# Fitting a helical minibinder to a VanZ-like protein

The target is a VanZ-like domain-containing protein. Its site is a largely hydrophobic surface of helices and neighbouring loops, against which a 72-residue binder lays two helices.

Target sequence: MISISVPLVKQYLWAYSPPFFWAVFIFILSAQDVLPSFELSTIDFIFKKLSHIFVYAVLYFLLNRAVNQSVSPATATKHWYLPLLLTAVYALTDEFHQQFVPGRYGTLRDTGYDLLGALIVFMRQYRYI

Starting binder sequence: SPPIRALEAFIRALERLMERVRDLARRGPKTPRNLFITFLAMRLMNLVHADQQEGLPEFRAAEAARRRASGQ

Predicted structure:
């Protein structure tokens, strides 16, 4: 029998609400052309790539926090790939969705910057940097 | 040209970061995690390089055209 007690439900809600709302925020930004555009195309390029790096670095951080709050330390270490995988799946989904937004399109290159953001936080977490 | 220098510096910073990540993972033991990070860093370096190869000449040409239009 699978039974979820009230304390366990609160633990999962507390753990996963932050990354959920951040993912909603990312989706809203992706679905709209609301980011400022700069007249200098070089500055616009830099700003948008940094935005990809930053928002997905935060998403990874929140997903990693959620996993570490919802499972034991041993389980989290055994499944070290899980927050990265969740972040990657979301990034690919978000870039795919952008192909249906007028004036925007997702590319594998943008997913590269998304995953770069996640990788920076991952490397810090595991003391590679 | 400050905007082009900023773009070149940005691209170089990303390349250096990914090289450091790859090298740190390669120096460690051959665990599945270290092998995966090495592979991922190499893939991300290729994506950044491709983005650079397609974009940088276009930005340089646009800057040169802007300078000619402004009389500078």
């Amino acid at each position: 029998m699978i039974s979820i007690s009230v304390p366990l439900v609160k633990q999962y809600l507390w753990a996963y609400s932050p990354p959920f709302f951040w993912a909603v925020f990312i989706f809203i930004l992706s679905a709209q052309d609301v980011l400022p555009s700069f007249e200098l195309s070089t500055i616009d390029f830099i700003f948008k790539k940094l935005s990809h790096i930053f928002v997905y670095a935060v998403l990874y951080f929140l997903l990693n926090r959620a996993v570490n709050q919802s499972v034991s330390p041993a389980t989290a270490t055994k499944h070290w790939y899980l927050p990265l995988l969740l972040t990657a799946v979301y990034a690919l989904t978000d870039e795919f969705h952008q192909q249906f937004v007028p004036g925007r399109y997702g590319t594998l290159r943008d997913t590269g910057y998304d995953l770069l953001g996640a990788l920076i936080v991952f490397m810090r977490q595991y003391r590679y940097i | 040209s400050p905007p082009i220098r900023a773009l070149e510096a940005f691209i170089r910073a990303l390349e250096r970061l990914m090289e450091r990540v790859r090298d740190l993972a390669r120096r460690g033991p051959k665990t599945p995690r270290n092998l995966f990070i090495t592979f991922l860093a190499m893939r991300l370096m290729n994506l950044v390089h491709a983005d650079q190869q397609e974009g940088l000449p276009e930005f340089r040409a646009a800057e040169a055209a802007r300078r000619r239009a402004s009389g500078q």

Every structure and effect described here comes from computation rather than measurement. Each round makes one or two swaps in the baseline, the best binder so far, and only improvements are carried forward.

## Helix 2 and the ends of the site

Round 1. Do leucine in place of Pro3 and tryptophan in place of Leu44 weaken or strengthen the association?

Result: They weaken it, by prediction. In the baseline, Pro3 on helix 1 touches target Leu40, while Leu44 on helix 2 meets target Gly112, Leu115 and Leu116. The variant cannot be placed reliably. Tryptophan may be too bulky here, though either swap could be responsible.

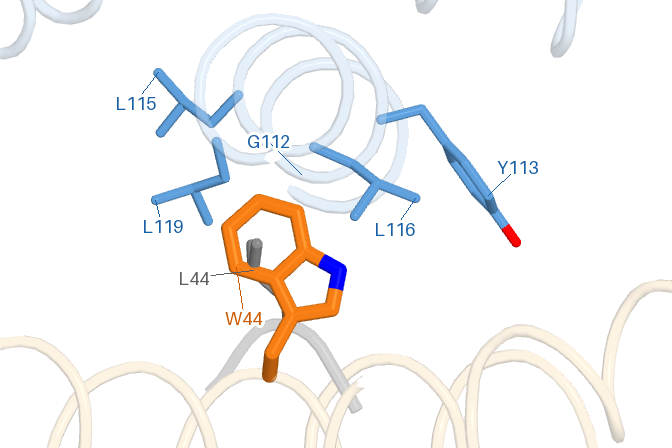
Tryptophan (orange) in place of Leu44 (gray), with target Gly112, Leu115 and Leu116 among the blue residues. Here and below, any dashes link polar atoms that lie close in one sampled model; the text counts only contacts that most of the models share.

Round 2. Is asparagine in place of Phe36 a gain-of-affinity swap?

Result: No, predicted affinity falls sharply. Phe36 on helix 2 rests against target Trp80, and without it no dependable pose emerges. A small polar amide is probably a poor substitute for that aromatic contact.

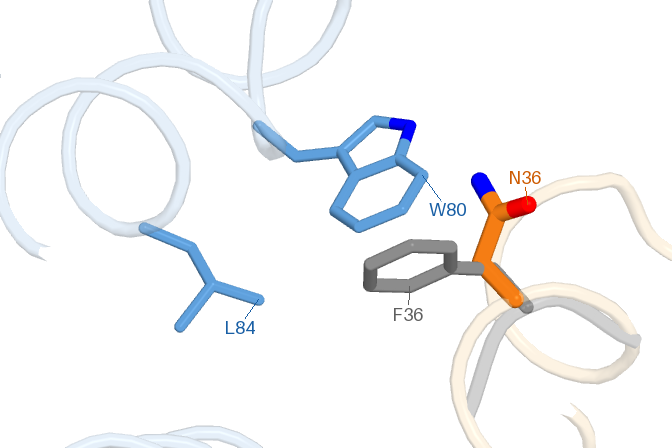
Asparagine in place of Phe36, near target Trp80 and Leu84.

Round 3. What is the binding consequence of phenylalanine in place of Ala50 and tyrosine in place of Glu54?

Result: Negligible, as modelled. Phe50 leans on target Arg109, which alanine only grazes, but Tyr54 gives up the salt bridge to that arginine. The two changes may offset each other.

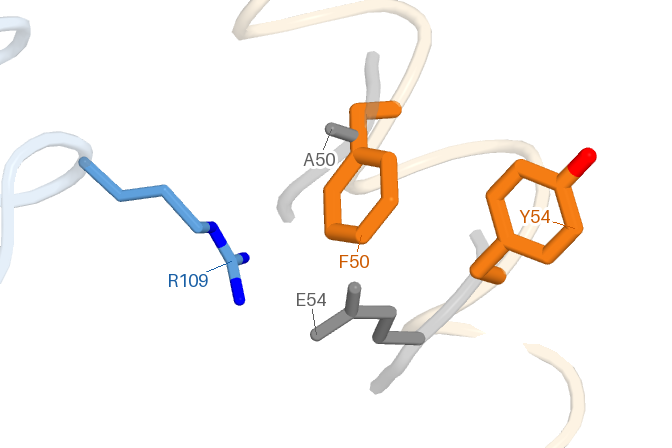
Phenylalanine in place of Ala50 and tyrosine in place of Glu54, with target Arg109.

Round 4. How would you characterise the impact of valine in place of Leu44 on the bound state?

Result: The computed bound state is stabilised. Valine keeps the contacts with target Leu115 and Leu116, and binder Val48 now reaches target Gly112, although helix 1 sheds some contacts. A shorter side chain may let helix 2 settle closer. Val44 joins the baseline.

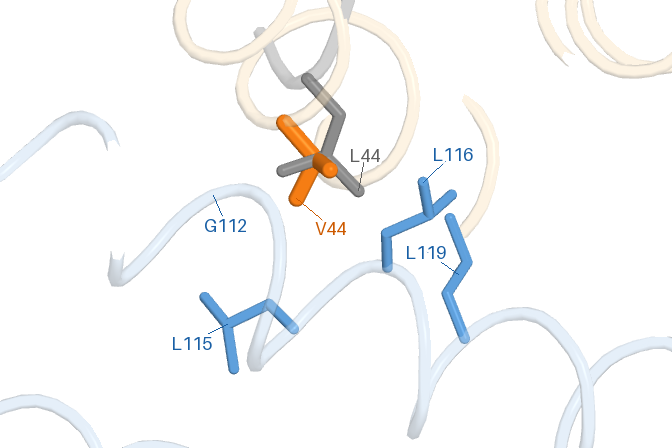
Valine in place of Leu44, facing target Gly112, Leu115, Leu116 and Leu119.

## Around the target's Tyr128 loop

Round 5. Do serine in place of Arg33 and leucine in place of Ile37 damage the interface?

Result: Yes, predicted binding suffers badly, and the pose becomes uncertain. Arg33 lies along target Trp80, Phe122 and Tyr126 and hydrogen-bonds to target Tyr128; Ile37 meets target Leu119, Phe122 and Tyr128. Serine lacks arginine's reach and leucine branches differently from isoleucine, so either could spoil the fit.

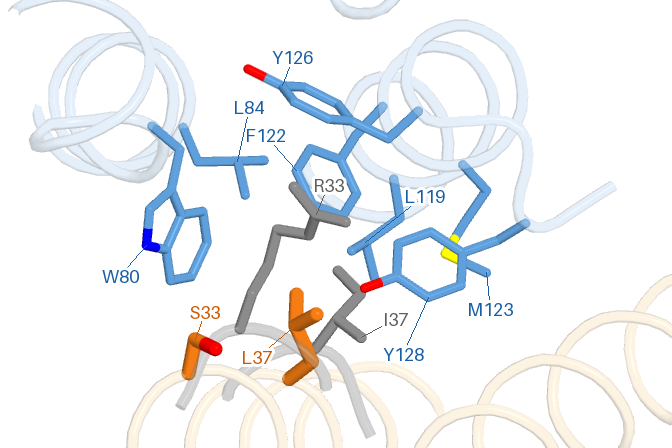
Serine in place of Arg33 and leucine in place of Ile37, with target Trp80, Phe122, Tyr126 and Tyr128.

Round 6. Do phenylalanine in place of Leu24 and threonine in place of Glu63 make a better or a worse binder?

Result: A far better predicted binder. Phe24 on helix 1 meets target Tyr128, as leucine does, but offers it an aromatic face. Thr63 drops glutamate's faint contact with target Leu40 and Ser41. Binder Ile37 also takes over from Phe36 against target Trp80. This round cannot divide the credit, and both swaps enter the baseline.

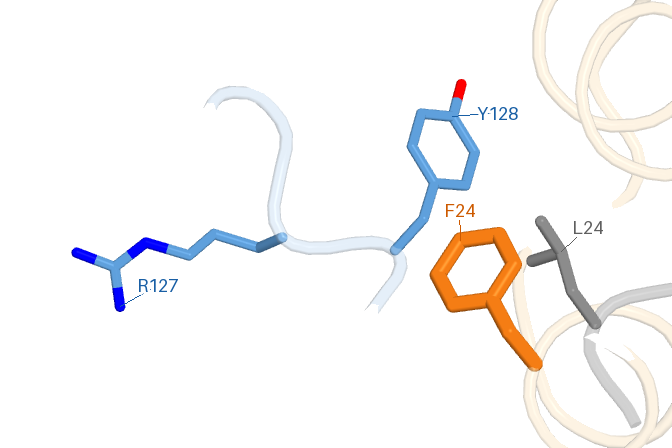
Phenylalanine in place of Leu24, beside target Arg127 and Tyr128.

Round 7. Do tryptophan in place of Asn34 and glutamate in place of Phe59 weaken or strengthen the association?

Result: They greatly weaken the modelled association, leaving no trustworthy pose. Asn34 hydrogen-bonds to target Tyr128, a geometry tryptophan is unlikely to reproduce. Glutamate, meanwhile, puts a charge where Phe59 touches target Thr42.

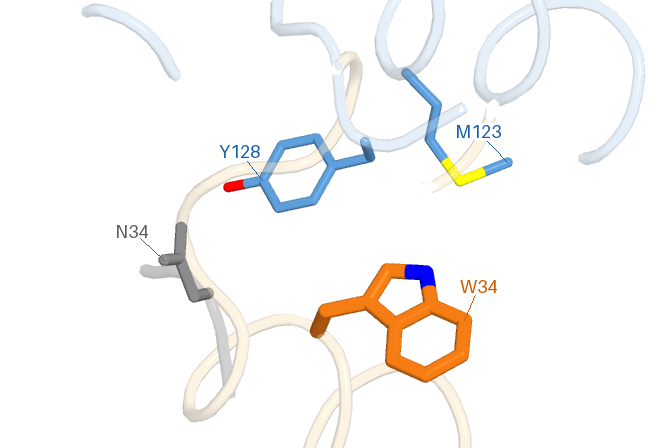
Tryptophan in place of Asn34, laid onto the baseline's pose near target Met123 and Tyr128.

## The central helix and its Arg109 edge

Round 8. Do methionine in place of Leu17 and aspartate in place of Glu54 bring a gain of affinity?

Result: No, predicted affinity is about the same. On helix 1, flexible methionine preserves leucine's contacts with target Ile120 and Ile129. The shorter aspartate loses the salt bridge to target Arg109, suggesting that this bridge contributes little.

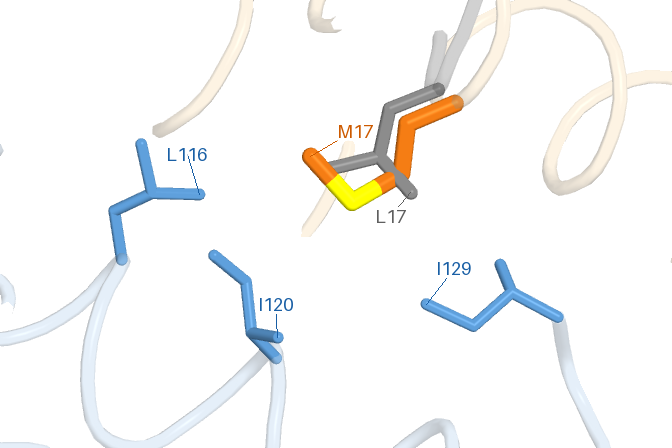
Methionine in place of Leu17, with target Leu116, Ile120 and Ile129.

Round 9. Which word describes binding with phenylalanine in place of Met45 and glutamine in place of Glu54?

Result: Comparable, by prediction. Phe45 lacks methionine's contact with target Leu116, and neutral Gln54 trades the salt bridge with target Arg109 for a hydrogen bond. Neither original interaction appears essential.

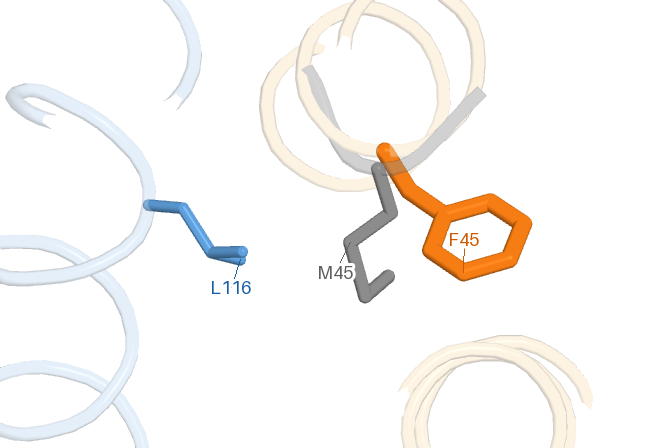
Phenylalanine in place of Met45, with target Leu116.

Round 10. How do valine in place of Leu47 and glutamine in place of Glu54 affect the bound state?

Result: The computed bound state is strongly destabilised. Leu47 skims target Leu108, Arg109 and Gly112, whereas valine sits against the latter two. Gln54 again hydrogen-bonds to target Arg109. Its tolerance in round 9 casts suspicion on valine, but the contacts do not explain so large a drop.

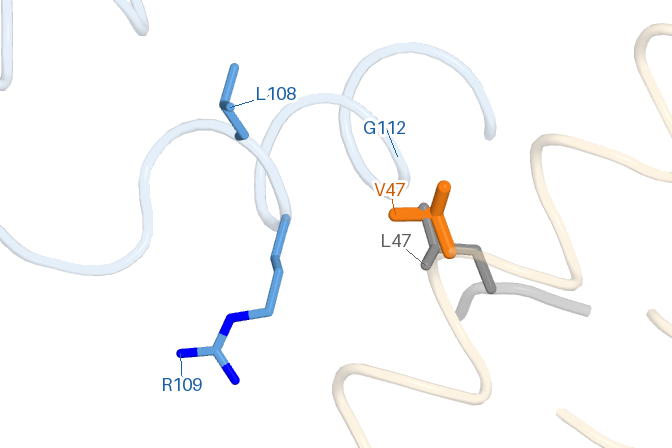
Valine in place of Leu47, near target Leu108, Arg109 and Gly112.

## Along the hydrophobic face

Round 11. Can you tell whether leucine in place of Phe24 and serine in place of Phe59 damage the interface?

Result: Yes, binding is expected to suffer greatly. Leu24 still touches target Tyr128, while Ser59 lets go of target Thr42. Two contacts gained in round 6 also vanish: binder Leu17 with target Ile120, and binder Ile37 with target Trp80. With two rings removed together, either could matter.

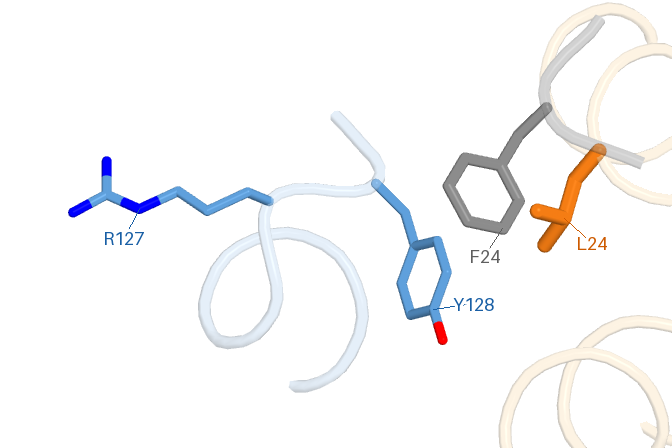
Leucine in place of Phe24, beside target Arg127 and Tyr128.

Round 12. Is the binder better or worse with alanine in place of Leu17 and proline in place of Val44?

Result: Far worse, as modelled, with no reliable placement. Alanine is probably too short to cover target Ile120 and Ile129. Proline may distort helix 2 just where valine nestles among target Gly112, Leu115, Leu116 and Leu119.

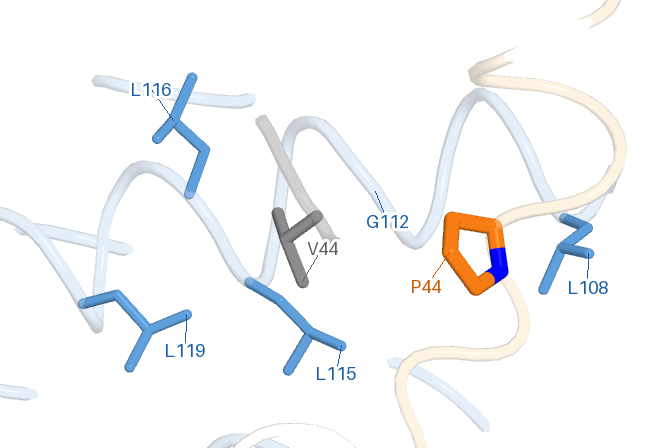
Proline in place of Val44, laid onto the baseline's pose near target Gly112, Leu115, Leu116 and Leu119.

Round 13. Do glycine in place of Phe24 and serine in place of Ile37 weaken or strengthen the association?

Result: They weaken the predicted association severely. Gly24 has no side chain to offer target Tyr128. Ser37 still touches that tyrosine but loses isoleucine's contacts with target Trp80 and Phe122. Both swaps strip nonpolar surface from the aromatic end of the interface, a plausible cause.

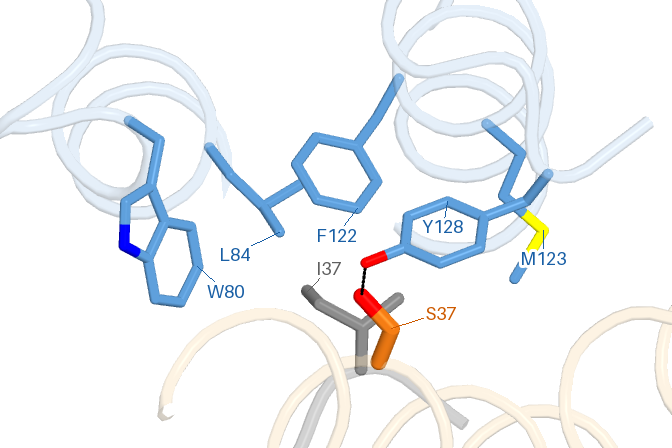
Serine in place of Ile37, with target Trp80, Phe122 and Tyr128.

## The patch around target Thr42 and Phe45

Round 14. Is serine in place of Phe59, on its own, a gain-of-affinity swap?

Result: No, computed affinity hardly moves, although the contact with target Thr42 disappears. This points to the loss of Phe24 as the main problem in round 11, and supports that ring as the source of the gain in round 6.

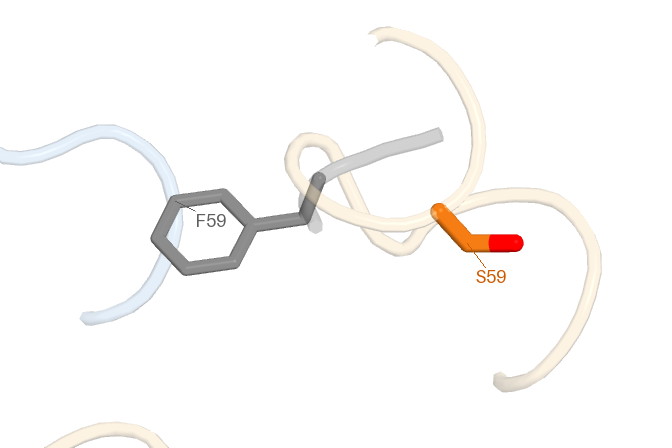
Serine in place of Phe59, with the baseline laid onto the new pose and no target residue near enough to draw.

Round 15. What follows from isoleucine in place of Phe10 and alanine in place of Gly55?

Result: Improvement, by prediction. Position 10 on helix 1 shifts from target Leu50 and Ile53 to target Ile46. Ala55 reaches target Phe45, which glycine does not, and binder Leu7 and Phe59 join it there. Alanine may also steady helix 2. Neither swap is tested alone, and both pass into the baseline.

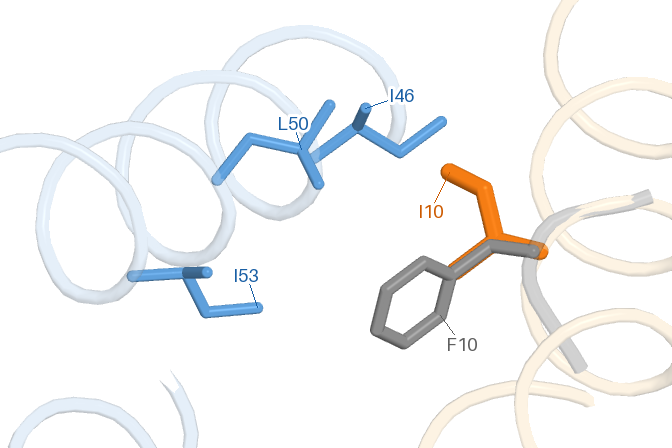
Isoleucine in place of Phe10, with target Ile46, Leu50 and Ile53.

Round 16. What do glycine in place of Pro3 and arginine in place of Gln53 do to the bound state?

Result: The modelled bound state is essentially unaltered. Glycine only brushes target Thr42 and Ile43, where proline sits more closely, and position 53 makes no lasting target contact either way. Both positions seem peripheral.

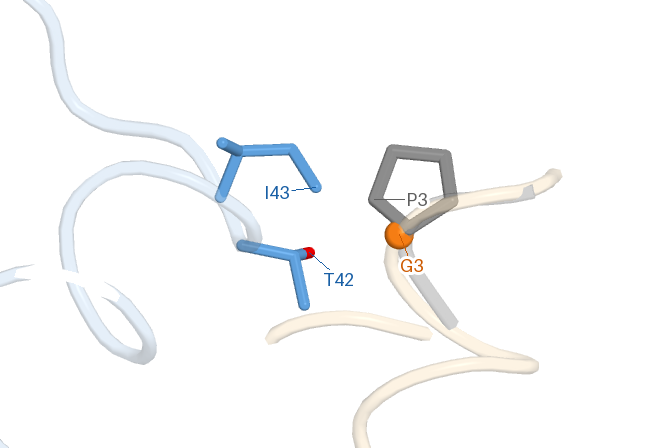
Glycine in place of Pro3, near target Thr42 and Ile43.

## From the Tyr128 loop to the centre

Round 17. Do isoleucine in place of Phe24 and methionine in place of Thr38 damage the interface?

Result: Yes, predicted binding suffers. Ile24 stays against target Tyr128, but Met38 loses threonine's contact with it. The decline fits a preference for a ring at position 24, though methionine may share the blame.

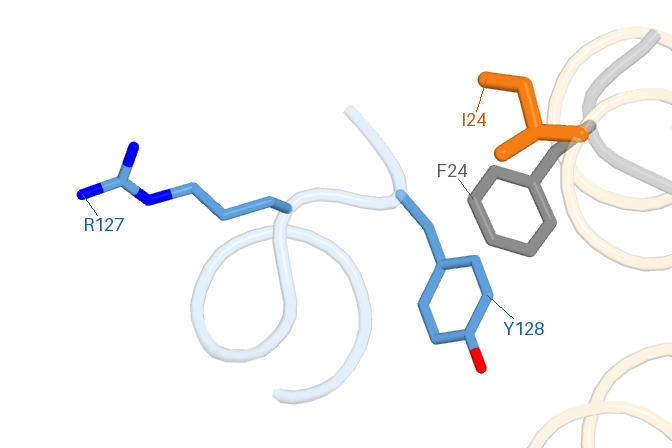
Isoleucine in place of Phe24, beside target Arg127 and Tyr128.

Round 18. Does phenylalanine in place of Leu17 make a better or a worse binder?

Result: A worse predicted binder. The ring keeps target Ile129 but loses target Ile120, and binder Thr38 parts from target Tyr128. Leucine and methionine reach both isoleucines, so a rigid, flat ring probably has a less suitable shape.

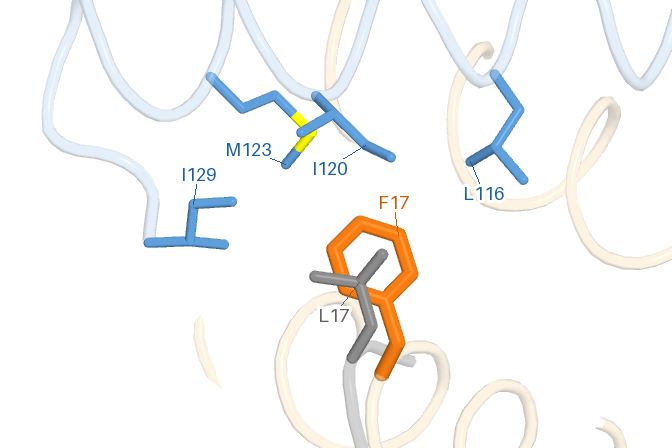
Phenylalanine in place of Leu17, with target Leu116, Ile120, Met123 and Ile129.

Round 19. Do lysine in place of Asn34 and phenylalanine in place of Val44 weaken or strengthen the association?

Result: They weaken it, as computed. Lys34 loses the hydrogen bond to target Tyr128 and scarcely meets it. Phe44 retains target Gly112 and Leu115 but loses target Leu116 and Leu119, despite being larger. Either change could explain the decline.

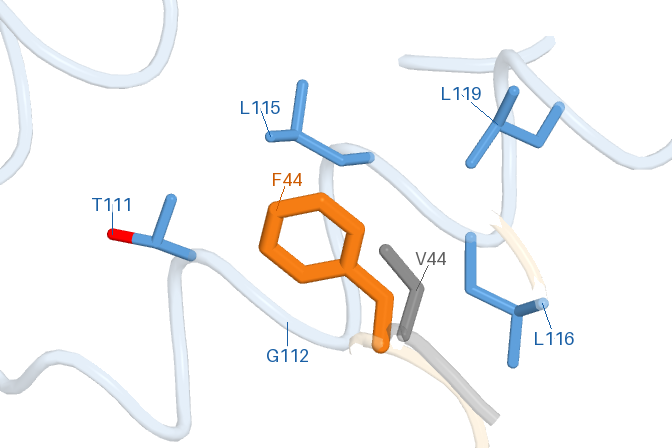
Phenylalanine in place of Val44, facing target Gly112, Leu115, Leu116 and Leu119.

## The whole interface

The best design is the baseline from round 15, predicted to be far better than the start. It carries Ile10, Phe24, Val44, Ala55 and Thr63.

Final binder sequence: SPPIRALEAIIRALERLMERVRDFARRGPKTPRNLFITFLAMRVMNLVHADQQEALPEFRAATAARRRASGQ

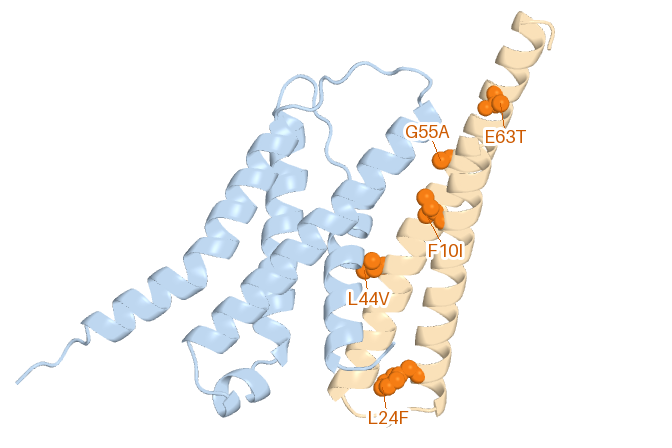
The final complex, with the target pale blue, the binder pale orange and side chains that differ from the start as orange spheres.

Around target Trp80, Phe122 and Tyr128, the predictions favor an aromatic ring at binder position 24 and support keeping hydrophobic Phe36 and Ile37. Binder Arg33 and Asn34 supply hydrogen bonds here, though their value, like that of Ile37, is inferred from paired swaps.

In the centre, shape appears to count for more than bulk. The predictions favor compact valine at binder position 44, opposite target Gly112, leucine or methionine at 17, and probably leucine at 47. Against target Phe45 and Ile46, they favor the nonpolar pair of binder Ile10 and Ala55. Binder positions 3, 45, 53, 54 and 59 each tolerate at least one replacement.

The predictions argue against small polar residues at the aromatic end, loss of the ring at binder position 24, and phenylalanine at 17. With less certainty, since those swaps come in pairs, they also argue against large rings or proline at 44.